# A nanobody on the surface of a DUF1566 domain

The nanobody covered a patch of strands and loops on a DUF1566 domain-containing protein from Cytophagales. This surface mixed exposed aromatic rings with charged side chains and polar loop residues.

Target sequence: MEIGDAYQGGIIAYILQDVDPGYVAGETHGIITALEDQGFAAWGCFEGLIVGTSTAIGTGAANTIAIVNSCAEAGIAAKLCDDLVIVEYDDWYLPSKDELNKLYLNSEAIGGFGNYFYWSSSESVDGFAWEQRFNDSGQFTNVKSNASRVRAVRAF

Starting nanobody: EVQLQESGGGLVQAGGSLRLSCAASGSTFPINRTGWYRQAPGKQREVVAVIESDGDTFYVDSVKGRFTISRDNAKNTVYLQMNSLKPEDTAVYYCNVRFYDPDGTDEWGKGTLVTVSS

Predicted structure:
Amino acid sequence: MEIGDAYQGGIIAYILQDVDPGYVAGETHGIITALEDQGFAAWGCFEGLIVGTSTAIGTGAANTIAIVNSCAEAGIAAKLCDDLVIVEYDDWYLPSKDELNKLYLNSEAIGGFGNYFYWSSSESVDGFAWEQRFNDSGQFTNVKSNASRVRAVRAF
Amino acid sequence: EVQLQESGGGLVQAGGSLRLSCAASGSTFPINRTGWYRQAPGKQREVVAVIESDGDTFYVDSVKGRFTISRDNAKNTVYLQMNSLKPEDTAVYYCNVRFYDPDGTDEWGKGTLVTVSS
């Protein structure tokens, strides 16, 4: 089982290491990407909302739930992931900042990425959230009302 | 210093057409993507169309089939052709440009008003 292998409705994007949150010795856990981008969307709820998101590996699913529960705006990035169903899998989420960085680092093996800006589920400060530019390692904050690319992931 | 010059807005009757232009100057970095956004009175700004550096495009559902985004790289200009205009397309239209610079800089135009009368 390697990064880039087809698995559980997607492509293995990252395998947890012993330094990562959620690592369990003797078990294989990681992150699966969807095969394609889910499109463009705003992060949502531009004004003043702090939803309690985190940046660490392992936090993207909880972040996504927190965003969807706190922000009723239609068509937002987290909702595109939360609504996604591929085959039997419906537990897709918007990757956290650090999970998204793993997707960037492995993007050639995963495939289907372009030199675009991708949203993470991690809020930075009032009105801003983290995104990552896939033509280099650049991680930036951007206004929540701006649109950026969305690539859904799930944990395994 | 980067400057964006929007043009092409105006008053048009429903069913008519307008072509918006967004010309960028003053950057030593290539453009990563250009987007058109709009803001109607009393509403939040929303994305309308995006063109990426590789030519891939995105449109919000309400404009698909009616609007076309295109780029002239020699002029550093992005266009939004708006056909079959409806009164609900009335808004201030803004262009936004993201560059391949080390800081991830984006720039916003000042906006151009489009009014579609019934």

Residues are numbered sequentially along each chain, not by an antibody scheme. At the outset, the binder's CDR2 lay against target Phe40, Tyr116 and Arg149, its CDR1 met Asn115, Phe117 and Ala147, and its CDR3 reached Phe117, Glu131, Arg133 and Asn135. Every structure and every effect on binding described here was computed, not measured. Each mutant was made from the running best and compared with it.

## CDR2 at target Phe40

The V50F mutant was expected to be a weaker binder than the starting design. Binder Val50 had rested against target Phe40, and the phenylalanine kept that contact while also reaching Ala147. The added contact brought no benefit, perhaps because the ring was too bulky for a space that suited valine.

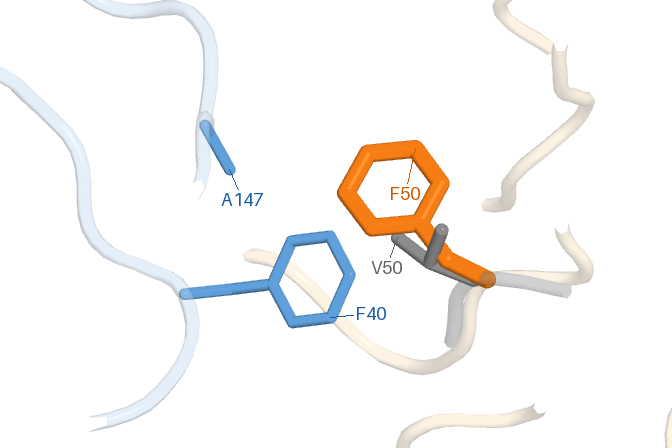
V50F beside target Phe40 and Ala147, with the old side chain in gray, the new one in orange and target residues in blue. Dashes in these pictures mark polar contacts in a single prediction; the text follows the consensus of the predictions, so the two can differ.

F58Y was predicted to destabilize the complex. Either ring at binder position 58 lay against target Phe40, but the mutant lost a hydrogen bond elsewhere, from binder Asn32 to the backbone of target Asn115. The new hydroxyl gained no partner and may have been an unrewarded polar addition. The starting design remained the running best.

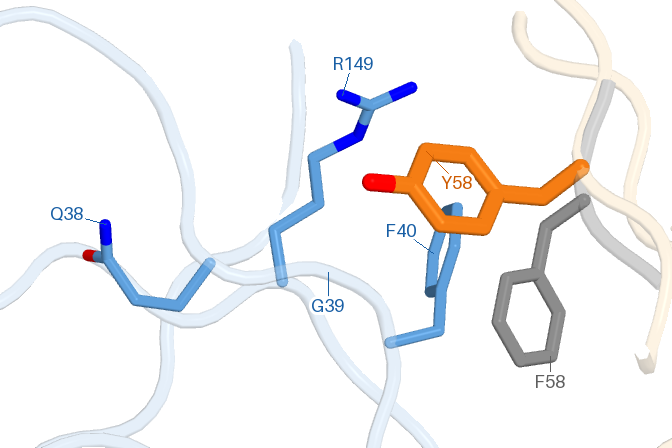
F58Y with target Gln38, Gly39, Phe40 and Arg149.

## CDR1 at target Tyr116 and Phe117

With R33V, the nanobody was predicted to bind more tightly, and this mutant became the running best. Binder Arg33 had donated a hydrogen bond to the backbone of target Ala147, whereas valine nestled against Tyr116 and Phe117. A compact hydrocarbon probably suited these rings better than a long, charged chain.

The neighbors adjusted too. Binder Asn32 exchanged its bond to target Asn115 for contact with Tyr116, Ser53 gained a hydrogen bond to Tyr116, and Asp54 moved its own from Tyr116 to Asn115. Binder Tyr100 lost contact with target Asn135.

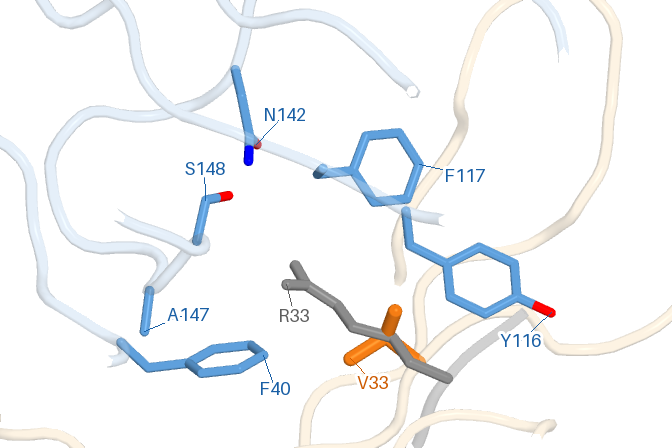
R33V among target Phe40, Tyr116, Phe117, Asn142, Ala147 and Ser148.

## CDR3 and the neighboring CDR2 turn

R98S was expected to be a far weaker binder. In the running best, binder Arg98 lay against target Phe117 and Asn142, formed a salt bridge with Glu131 and hydrogen-bonded to Ser148. Serine has neither the reach nor the charge for that role, and the mutant could not be placed reliably on the target.

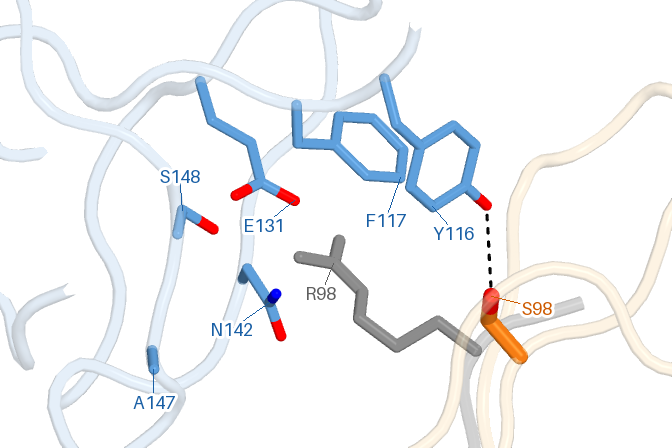
R98S with target Tyr116, Phe117, Glu131, Asn142, Ala147 and Ser148.

S53T left predicted binding essentially unchanged and was not kept. Binder Ser53 had hydrogen-bonded to target Tyr116, while threonine only grazed the ring, suggesting that the bond contributed little.

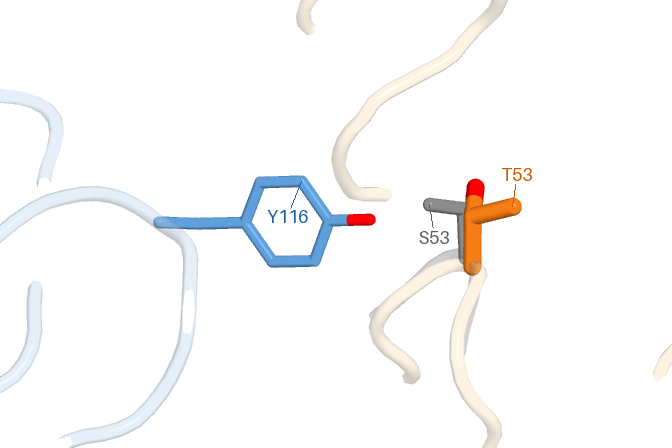
S53T next to target Tyr116.

R98L was predicted to destabilize the complex severely. Leucine could in principle offer target Phe117 a nonpolar surface, but it could not replace the arginine's bonds to Glu131 and Ser148. No dependable binding arrangement emerged.

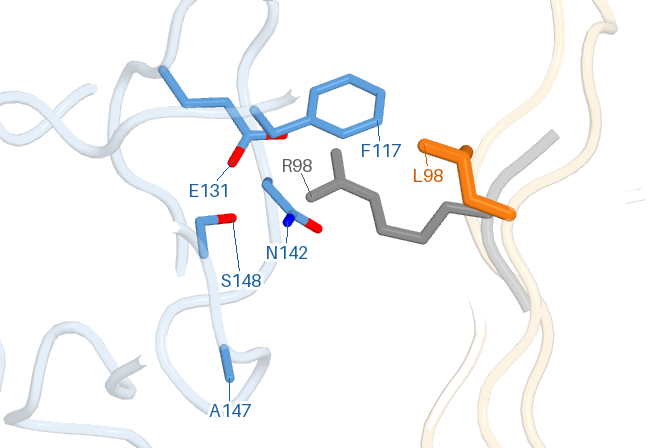
R98L laid onto the earlier design's pose, with target Phe117, Glu131, Asn142, Ala147 and Ser148.

The D103V mutant was expected to bind about as well as the running best and was set aside. Aspartate and valine alike only brushed target Phe140, so removing the binder's charge here apparently mattered little.

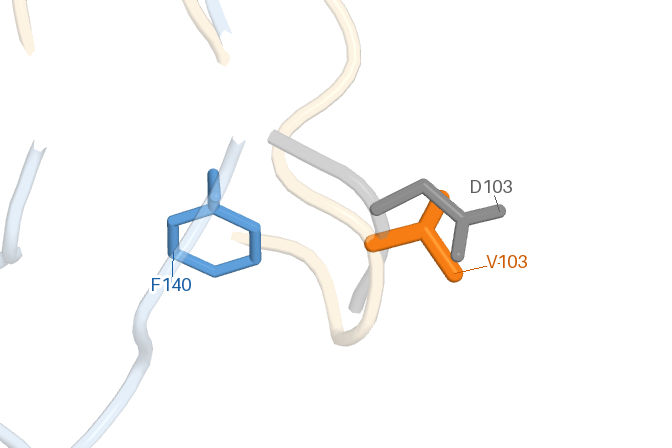
D103V near target Phe140.

With R98T, the nanobody was predicted to bind much more weakly, and its position on the target became uncertain. Threonine can form hydrogen bonds, but it is neutral and presumably too short to span target Phe117, Glu131 and Ser148 as arginine had.

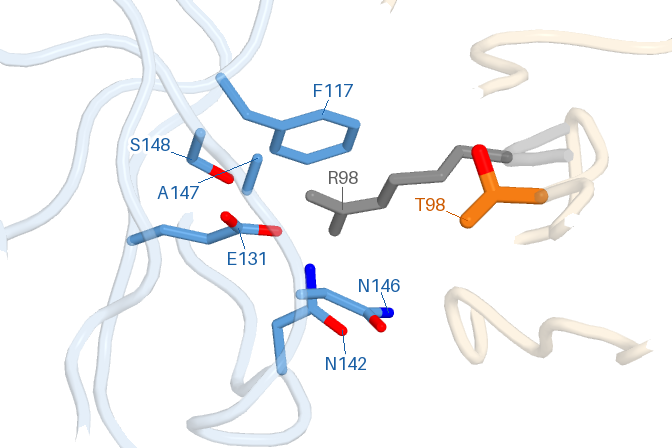
R98T with target Phe117, Glu131, Asn142, Asn146, Ala147 and Ser148.

R98I was also expected to be a far weaker binder, again without a trustworthy model of the complex. Like leucine, isoleucine offered hydrocarbon bulk but no counter-charge for target Glu131. The R33V design remained the running best.

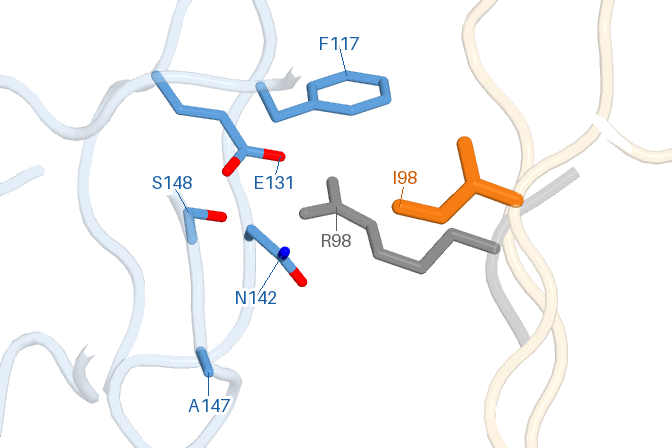
R98I with target Phe117, Glu131, Asn142, Ala147 and Ser148.

## CDR1 and CDR2 along the aromatic patch

N32Y was predicted to destabilize the complex greatly. Tyrosine touched target Tyr116 and Phe117, just as binder Asn32 had. However, binder Val33 lost both rings, and Asp54 lost its hydrogen bond to target Asn115. The larger side chain seemed to pry its neighbors away from the surface.

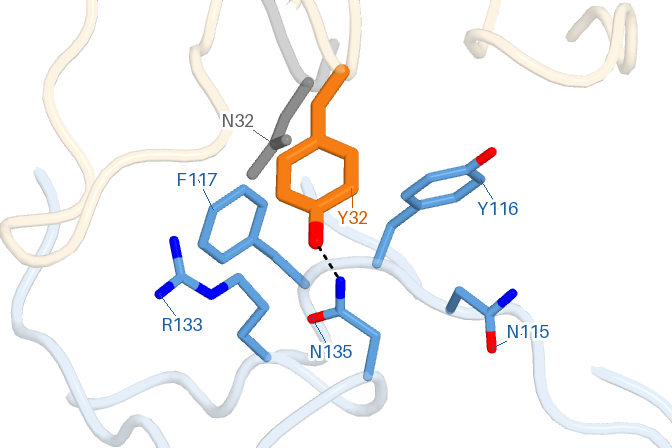
N32Y with target Asn115, Tyr116, Phe117, Arg133 and Asn135.

The F58W mutant was expected to be a stronger binder, and it became the running best, carrying R33V+F58W. Binder Phe58 lay over target Gly39 and Phe40, and tryptophan kept the same partners. Because glycine leaves the backbone exposed, the broad indole may have covered this spot more fully, which the hydroxyl of tyrosine would scarcely have done.

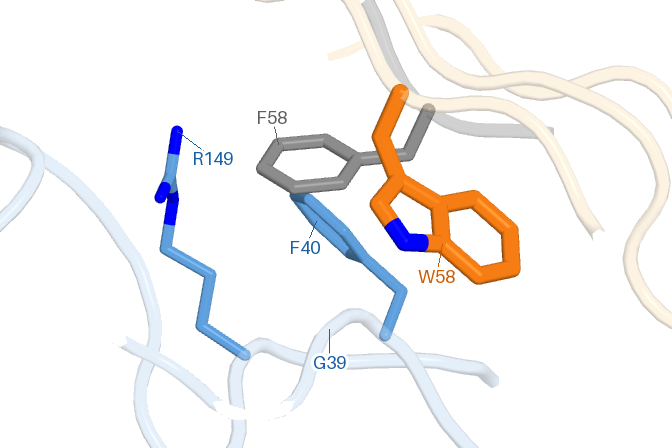
F58W against target Gly39, Phe40 and Arg149.

With E52D, the nanobody was predicted to bind far more weakly. Binder Glu52 had touched target Phe40 and Tyr116 and formed a salt bridge with Arg149. Aspartate, one methylene shorter, lost Phe40 and the salt bridge and settled against Asn115 and Tyr116.

Binder Asn32 also left target Tyr116 and Phe117, and Ser53 lost its hydrogen bond. New contacts from binder Val50 to target Tyr116 and from Tyr100 to Asn135 did not compensate. The acid apparently needed the length to reach Arg149.

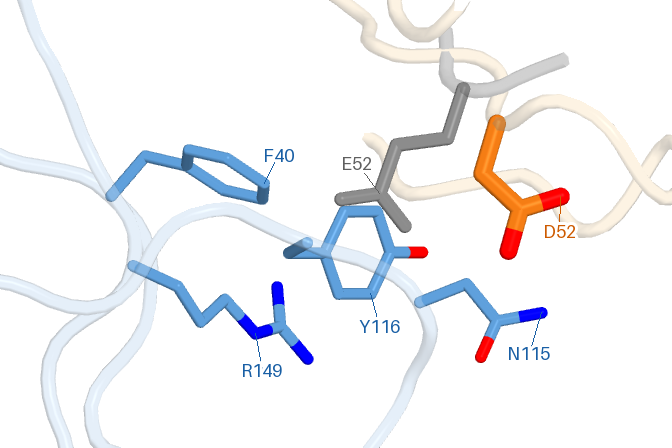
E52D with target Phe40, Asn115, Tyr116 and Arg149.

## CDR3 and the rim of the interface

D103Y made no appreciable difference to predicted binding and was not adopted. Even a large ring only skimmed target Phe140, as aspartate had, consistent with a peripheral position.

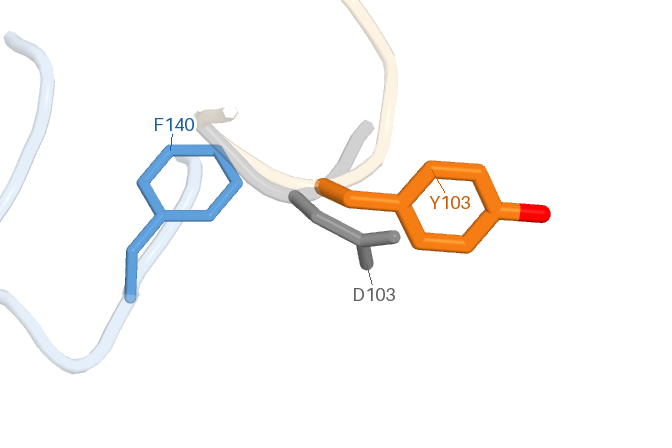
D103Y near target Phe140.

R98I, now made in the R33V+F58W background, was again predicted to destabilize the complex severely. Here binder Arg98 had lain against target Phe117 and paired with Glu131, and without it no reliable placement was found. Tryptophan at position 58 did not make up for the loss.

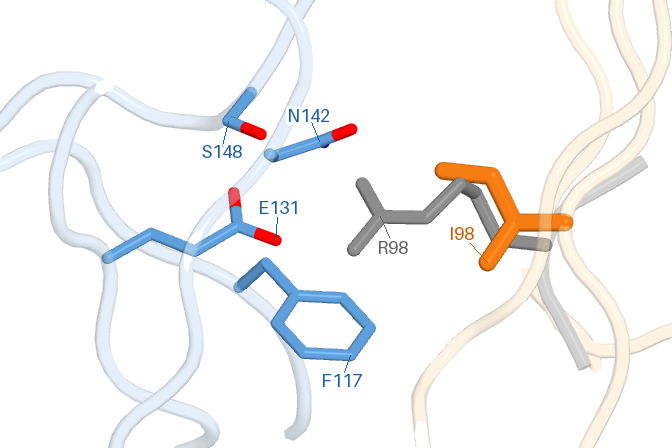
R98I with target Phe117, Glu131, Asn142 and Ser148.

Y100D was predicted to stabilize the complex and joined the running best. Binder Tyr100 had leaned on target Arg133 and hydrogen-bonded to Asp136. Aspartate instead formed a salt bridge with Arg133 and a hydrogen bond with Asn135, while the backbone of binder Phe99 gained a bond to Arg133. These gains seemed to outweigh both the nearby like charge of target Asp136 and the lost contact between binder Gln44 and target Glu73.

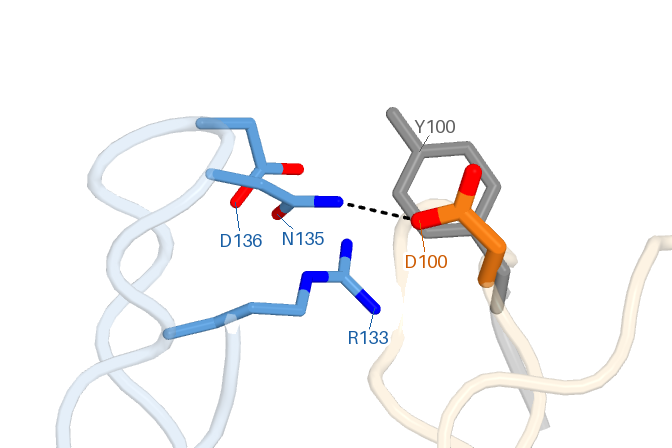
Y100D with target Arg133, Asn135 and Asp136.

The S53N mutant was expected to be neither a stronger nor a weaker binder, so serine stayed. Asparagine rested against target Tyr116 without the serine's hydrogen bond, again suggesting that this bond was dispensable.

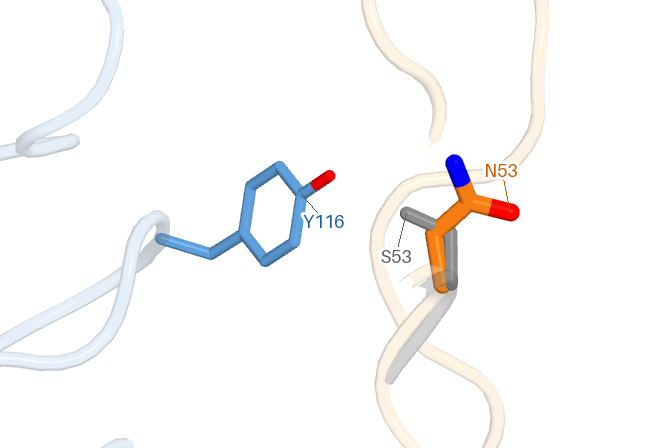
S53N next to target Tyr116.

## The whole interface

The best design overall was R33V+F58W+Y100D. It was predicted to bind far more tightly than the starting nanobody, with a confidently modelled interface.

Final nanobody: EVQLQESGGGLVQAGGSLRLSCAASGSTFPINVTGWYRQAPGKQREVVAVIESDGDTWYVDSVKGRFTISRDNAKNTVYLQMNSLKPEDTAVYYCNVRFDDPDGTDEWGKGTLVTVSS

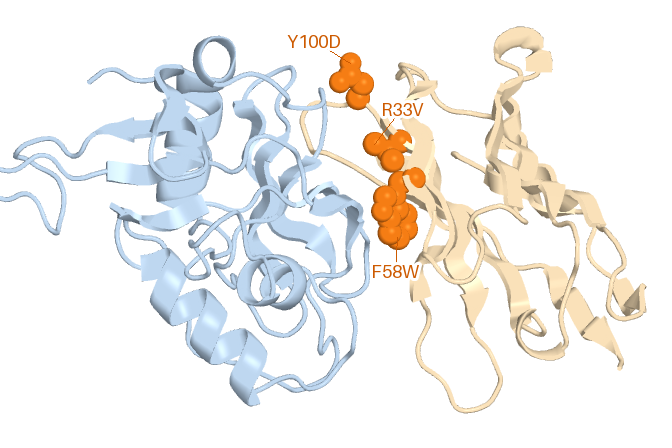
The final complex, with the target in pale blue, the binder in pale orange and the side chains changed by R33V+F58W+Y100D as orange spheres.

The predictions favored long charged side chains at two binder anchors: Arg98 for target Glu131 and Phe117, and Glu52 for target Arg149. They also favored an acid at binder position 100, facing target Arg133. The target's aromatic surface was best served by compact Val33 against Tyr116 and Phe117, Val50 against Phe40, and broad Trp58 over Gly39 and Phe40. Binder positions 53 and 103 tolerated the substitutions tried, without gain.

The changes to avoid, by the same predictions, were a shorter, neutral residue at binder position 98, a shortened acid at 52, a bulky ring at 32 or 50, and tyrosine at 58.